# Antibody side chains on an archaeal thioesterase

The surface this antibody Fv covers belongs to an archaeal thioesterase, and comprises its N-terminal segment, neighbouring strands and loops, and its C-terminal end. Every structure and every change in binding described here is computed rather than measured.

Target: MLWMTSLDDFNFKVEIPIAWGDMDAFNHVNNTRFFRYFETARIRYFEKVGFIETMEKHSIGPILANISAKFIKPLFYPDIVTVGTRVTSIEPTQFVMEYIIESHSKGIAAIGESKIVVYDYKSSEITTLPDTVRTRIREIDSI

Starting binder: VH: QVQLQESGPGLVKPSETLSLTCTVSGFSDDDSMNHWVRQAPGKGLEWLGVILGKEVLGYNTPFTSRLTISVDTSKNQFSLKLSSVTAADTAVYYCARYDKKDGLHWGQGTLVTVSS VL: EIVLTQSPDFQSVTPKEKVTITCRASQSVNKKLHWYQQKPDQSPKLLIKHASELQSGIPSRFSGSGSGTDFTLTINSLEAEDAATYYCQQTRSRQGTFGQGTKLEIK

Predicted starting complex, target first:
Amino acid sequence: MLWMTSLDDFNFKVEIPIAWGDMDAFNHVNNTRFFRYFETARIRYFEKVGFIETMEKHSIGPILANISAKFIKPLFYPDIVTVGTRVTSIEPTQFVMEYIIESHSKGIAAIGESKIVVYDYKSSEITTLPDTVRTRIREIDSI
Amino acid sequence: QVQLQESGPGLVKPSETLSLTCTVSGFSDDDSMNHWVRQAPGKGLEWLGVILGKEVLGYNTPFTSRLTISVDTSKNQFSLKLSSVTAADTAVYYCARYDKKDGLHWGQGTLVTVSS
Amino acid sequence: EIVLTQSPDFQSVTPKEKVTITCRASQSVNKKLHWYQQKPDQSPKLLIKHASELQSGIPSRFSGSGSGTDFTLTINSLEAEDAATYYCQQTRSRQGTFGQGTKLEIK
């Protein structure tokens, strides 16, 4: 619920400078680049909670099952965005993440949501989220 | 100072569409989240949905099939349509607006009665 | 879905007494918990934002505390004008839910 929601509601955030080349021929950041900003924040989050480590050491990692965005305002170069991301729902083999993109100059530019499935890449099967990662997620997002 | 005022018919027949408008004045920014909330007589508050700019950010789950929230920026208004109403939809309907600069503001509320 | 349960549902209180109202969340809402006052035939009025932030214009006898799942609204010396129904609201989830309410009446 976004009653009094702002970037301050997210415990994990990254800053991303908008690149001049992120703009398309219509002189604003192409919508596909918003998904790249989500991805940057998501990967940094996974590094923080040790999920990249479990992928490297044990081949247990994420699959992005779906992702969606609502585009609120256009973005332009030059600007810096801060992207907040958090886990809002966590189950044994999957979890849901939310995203907010806030422009330093224009305010809230987009919100997003994704579903992440935990996968064992050696066996090619869905598996459970490792307890160490689950605990770190619960600590960061207070769930 | 931000002010909100609900308007619309106070009486709606069962199976028809409840339609309300919230007029907003005195605001300073477009980063405002605009909400609809209702309260059945003698009951608690029930959130219905929220819109930011022209984008609906969410509806309360029981209402997803019946509820539409929209904006008319030229009139500084946002609106609610609730279809297929029953007596259970009788309530005081409030609009509310969160402005990062000016905080949270509520309208006075308007009673809508669903009766044949 | 995050369910908020308030306690008590109703309390008859004497002026000048300290009143404590609790709100328990079914899962952690961090500090995304807010308190409202609603008098008869009036719209809700935000008292406390983010568990403990007293809003401008709200008397200092009101305070809030808590984090996670357990939250408290305290009225340190009750005034007659404080007779109202009080609601907690969480905004951690997309659906933002309210507690069932606590009605305070003056003896």

Binder residues are marked heavy or light, and numbering runs sequentially along each chain. Each step makes swaps in the template, the best design so far.

## 1. Heavy L52F/light Q89Y/light R94K

Q: Does the heavy L52F/light Q89Y/light R94K variant still hold the target as well as before?

A: No, its predicted hold is far weaker. In the template, heavy L52 rests against target I72 and I108, light Q89 meets target W3, and light R94 forms a salt bridge with target E113. The variant cannot be placed reliably. Its bulkier rings may crowd these sites, but no single swap can be blamed.

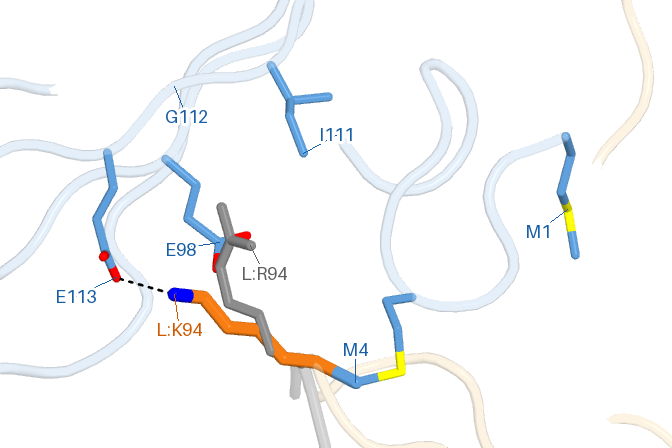
Light R94K near target M1, E98 and E113, with the old side chain gray, the new one orange and target residues blue. The close-ups each come from a single predicted structure, whose polar contacts are dashed; some don't hold up in repeat predictions, and the text doesn't count them.

## 2. Light G96P

Q: Could light G96P give the binder a tighter hold?

A: No, the modelled hold stays similar. The glycine only grazes target W3, and proline makes no lasting contact. The binder shifts and light H34 loses contact with target M4, apparently at little cost. The template stays.

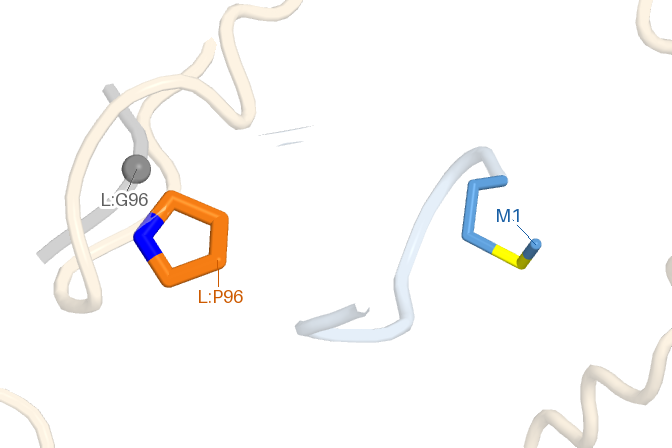
Light G96P with target M1.

## 3. Light R94S

Q: Is light R94S worth pursuing for binding?

A: Not for binding, which is predicted to be unchanged. Serine gives up the salt bridge to target E113 and lies against target M1, while heavy H35 gains a hydrogen bond to the backbone of target W3. Either these gains compensate or the bridge contributes little. The template keeps arginine.

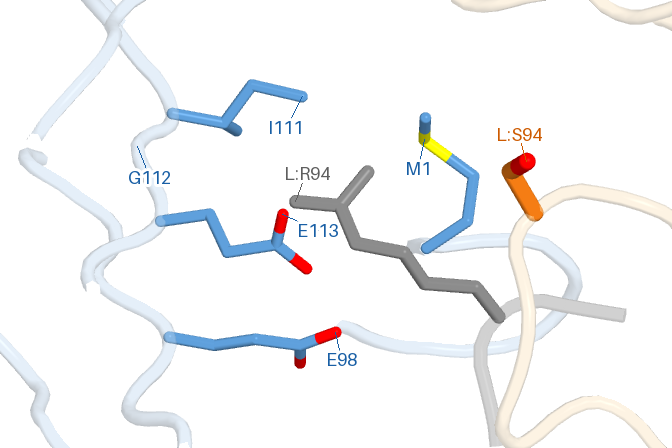
Light R94S with target M1, E98 and E113.

## 4. Light Q95Y

Q: Is binding preserved, improved or reduced following light Q95Y?

A: Preserved, by prediction. Glutamine merely brushes target M1, and tyrosine finds no steady partner. A larger ring seems to offer nothing without a surface to cover, and the swap is dropped.

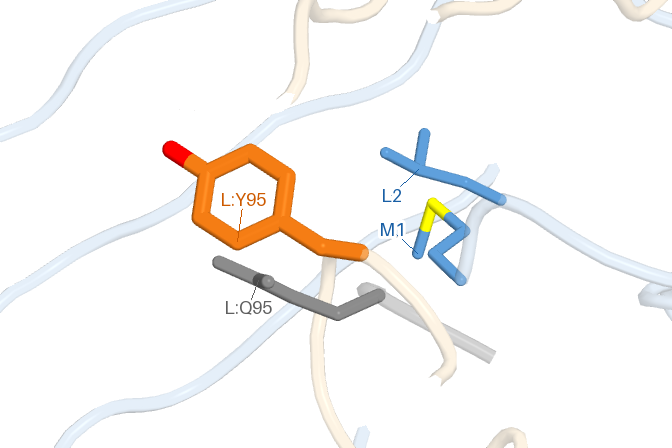
Light Q95Y with target M1 and L2.

## 5. Heavy L52N/light S93N/light R94F

Q: Is this binder improved by heavy L52N/light S93N/light R94F?

A: It appears not; computed binding worsens sharply, and no dependable pose emerges. Light S93 hardly reaches target M1, and step 3 suggests that the light R94 salt bridge is replaceable. Polar asparagine at heavy 52 may suit the oily target I72 and I108 poorly, though phenylalanine at light 94 could also be a misfit.

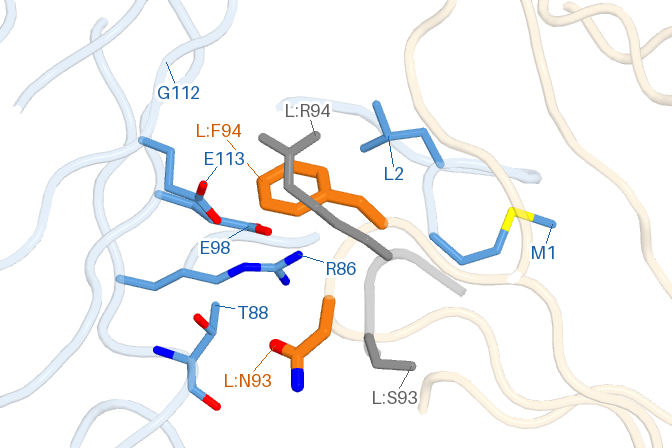
Light R94F/S93N laid onto the template's pose, near target M1, R86 and E113.

## 6. Heavy L57Q/light S28Y/light G96E

Q: Does the binder hold on as well with heavy L57Q/light S28Y/light G96E?

A: No, it is expected to hold far less well. In the template, heavy L57 covers target L2 and I111, light S28 hydrogen-bonds to the backbone of target S142, and light G96 skims target W3. Bringing an amide and a charge near nonpolar groups is plausibly costly, but the variant has no trustworthy pose to confirm this.

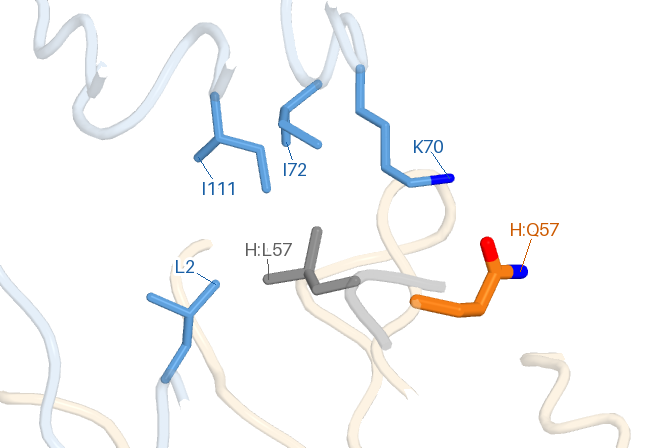
Heavy L57Q laid onto the template's pose, beside target L2, K70, I72 and I111.

## 7. Heavy L57F/heavy K100T/light R92T

Q: Could heavy L57F/heavy K100T/light R92T tighten the hold?

A: No, the predicted hold is much looser. Threonine cannot reproduce the salt bridge from heavy K100 to target E102, and phenylalanine adds bulk where heavy L57 meets target L2 and I111. Light R92T removes a like charge near target R86, but replaces a residue that hydrogen-bonds to the backbone of target D141. The variant's placement is uncertain, and these effects cannot be separated.

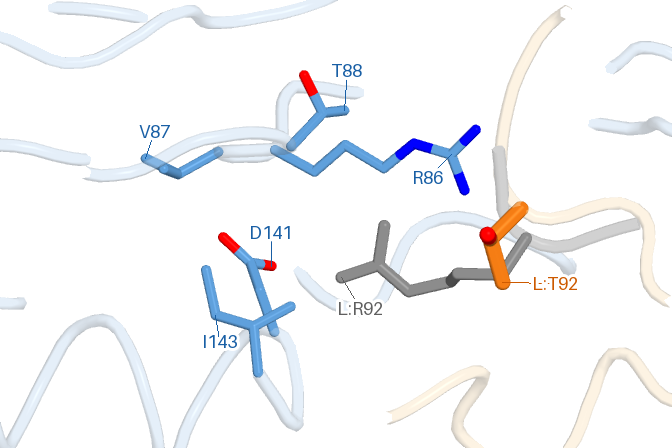
Light R92T laid onto the template's pose, near target R86, T88 and D141.

## 8. Heavy L52A/light R92G/light R94K

Q: Is heavy L52A/light R92G/light R94K worth pursuing?

A: No, it is predicted to bind worse. Alanine offers target I72 and I108 less surface than leucine, glycine removes the side chain near target R86 and D141, and lysine shortens the reach toward target E113. Lost packing is a reasonable guess, although the model settles on no clear pose. The starting design remains the template.

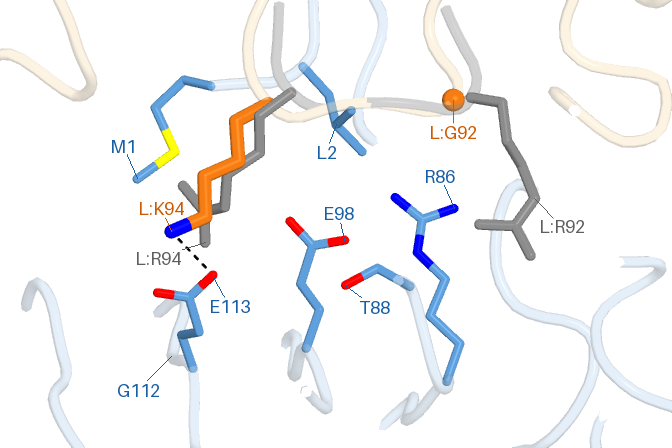
Light R94K/R92G with target R86, T88 and E113.

## 9. Light K32F

Q: Does light K32F preserve, improve or reduce binding?

A: It improves predicted binding. Lysine's salt bridge with target D9 gives way to a phenyl ring lying against target R86 and T88. Heavy L104 and light L46 also gain contact with target M4. Covering the nonpolar parts of those strand residues, together with closer packing around the methionine, probably outweighs the lost charge pair. This variant becomes the template.

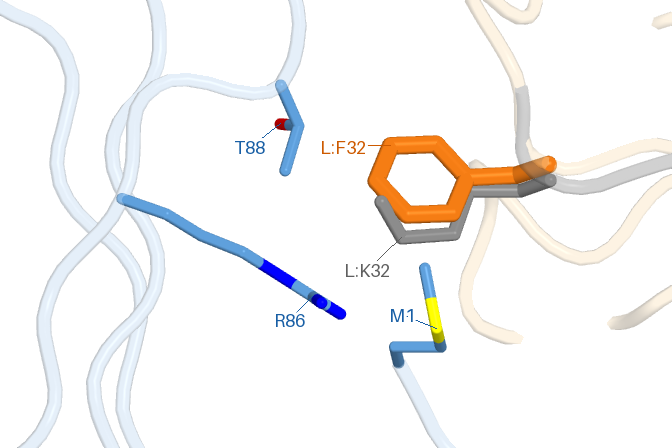
Light K32F near target M1, R86 and T88, with the old binder laid onto the new pose.

## 10. Light N30G

Q: Is the binder improved by light N30G?

A: It appears not; computed binding hardly changes. In the current template, asparagine hydrogen-bonds to the backbone of target T88 and touches target I143. Glycine only brushes target S142, but light R92 gains contact with target T88, which may offset the loss. Asparagine stays.

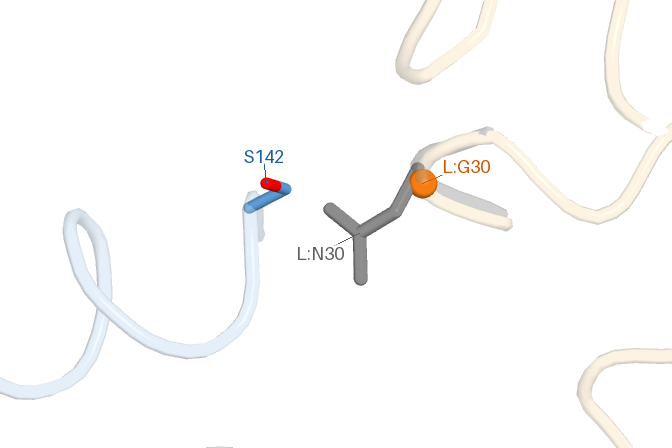
Light N30G near target S142, with the old binder laid onto the new pose.

## 11. Light T91N

Q: Does the light T91N variant still hold the target as well as before?

A: No, the modelled hold is far weaker. Threonine is among the side chains from both chains that surround target W3. Asparagine is more polar and lacks threonine's methyl group, so it probably fits the indole ring poorly. No reliable pose shows the details, but here the loss traces to a single swap, which is discarded.

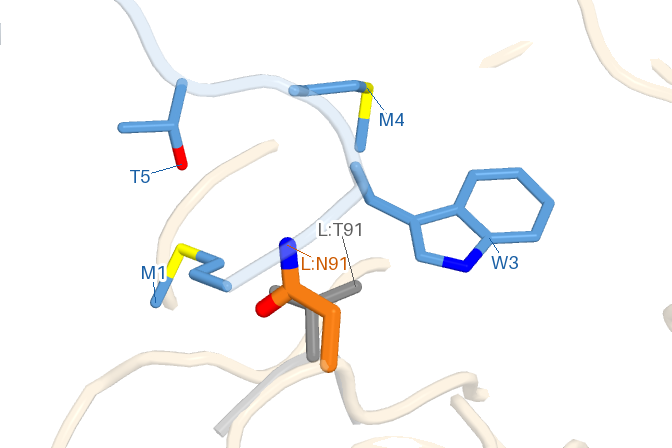
Light T91N laid onto the template's pose, near target M1, W3, M4 and T5.

## 12. Heavy L57T

Q: Could heavy L57T give a tighter hold on the target?

A: No, a looser hold is predicted. Leucine lies against target L2 and K70, whereas the shorter threonine makes only a backbone hydrogen bond to that lysine. Heavy M33 and V56 gain contacts with target T5 and K70 respectively, while heavy E55 leaves target I72. The gains apparently cannot replace leucine's nonpolar reach, and the template stands.

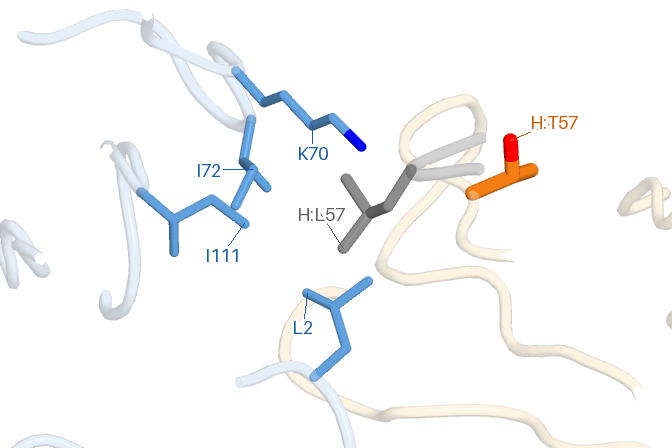
Heavy L57T with target L2, K70, I72 and I111.

## 13. Heavy D29I/M33Y/E55V

Q: Is heavy D29I/M33Y/E55V worth pursuing for binding?

A: Yes, it is predicted to bind far better and becomes the template. Heavy Y33 takes over methionine's contact with target L2, and heavy V55 takes over glutamate's with target I72. Heavy 29 has no steady contact before or after. Elsewhere, light R92 gains a hydrogen bond to target S89, while heavy D31 loses both its contact with target I108 and its closeness to the like-charged target E102.

A ring against leucine and a valine against isoleucine may be better matches, and less repulsion between acidic groups may help. Because the swaps arrive together, none earns the credit alone.

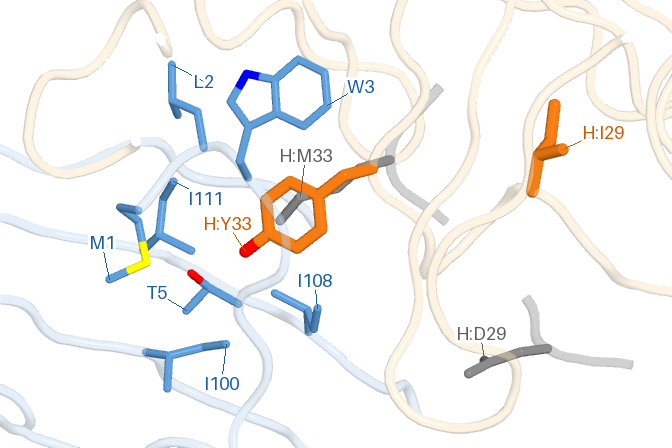
Heavy M33Y/D29I with target L2, W3, I108 and I111.

## 14. Heavy Y98D

Q: Is binding preserved, improved or reduced following heavy Y98D?

A: Greatly reduced, in the prediction. Tyrosine lies against target M4 and T5, while the short, charged aspartate keeps no stable contact. The binder shifts: heavy Y33 and V50 gain target W3, but heavy V37 loses it, and heavy V50 and L57 lose target L2. The ring seems to help seat the whole N-terminal segment, and the template keeps it.

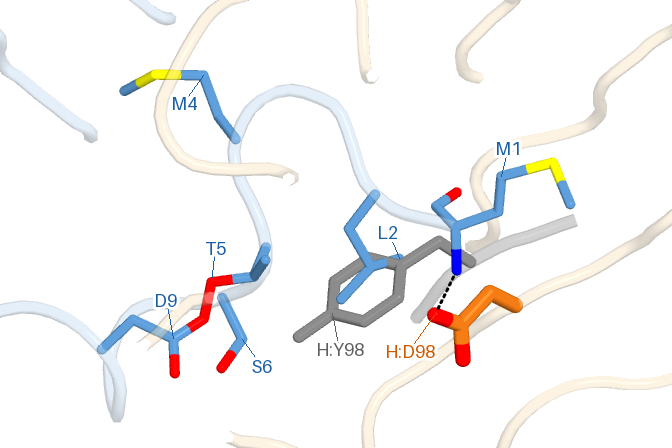
Heavy Y98D with target M4, T5, S6 and D9.

## What the predictions favor

The best design carries light K32F and heavy D29I/M33Y/E55V, and is predicted to bind far better than the start.

Final binder: VH: QVQLQESGPGLVKPSETLSLTCTVSGFSIDDSYNHWVRQAPGKGLEWLGVILGKVVLGYNTPFTSRLTISVDTSKNQFSLKLSSVTAADTAVYYCARYDKKDGLHWGQGTLVTVSS VL: EIVLTQSPDFQSVTPKEKVTITCRASQSVNKFLHWYQQKPDQSPKLLIKHASELQSGIPSRFSGSGSGTDFTLTINSLEAEDAATYYCQQTRSRQGTFGQGTKLEIK

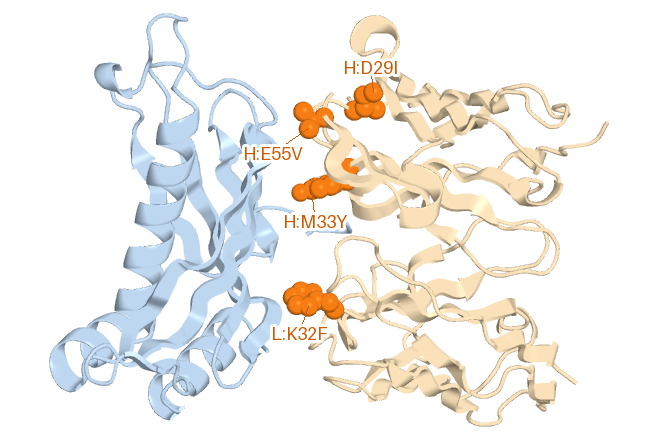
The whole final complex, with the target pale blue, the binder pale orange and side chains that differ from the start as orange spheres.

The predictions favor a largely nonpolar cradle for the target's N-terminus. Heavy H35, V37 and W47 and light Q89 and T91 surround target W3. Heavy Y33, V50 and L57 meet target L2, while heavy Y98 and L104 and light H34 and L46 meet target M4. Single swaps support keeping a ring at heavy 98, leucine at heavy 57 and threonine at light 91.

Beside this core, phenylalanine is favored over lysine at light 32, facing target R86 and T88. Aliphatic side chains at heavy 52 and 55 near target I72, tyrosine at heavy 33, and lysine at heavy 100 opposite target E102 also look suitable, though that evidence comes only from combined swaps.

Light 30, 94, 95 and 96 tolerate the single swaps tried, without gain. For predicted binding, the main thing to avoid is putting more polar or charged side chains where the binder packs against target L2, W3 and M4.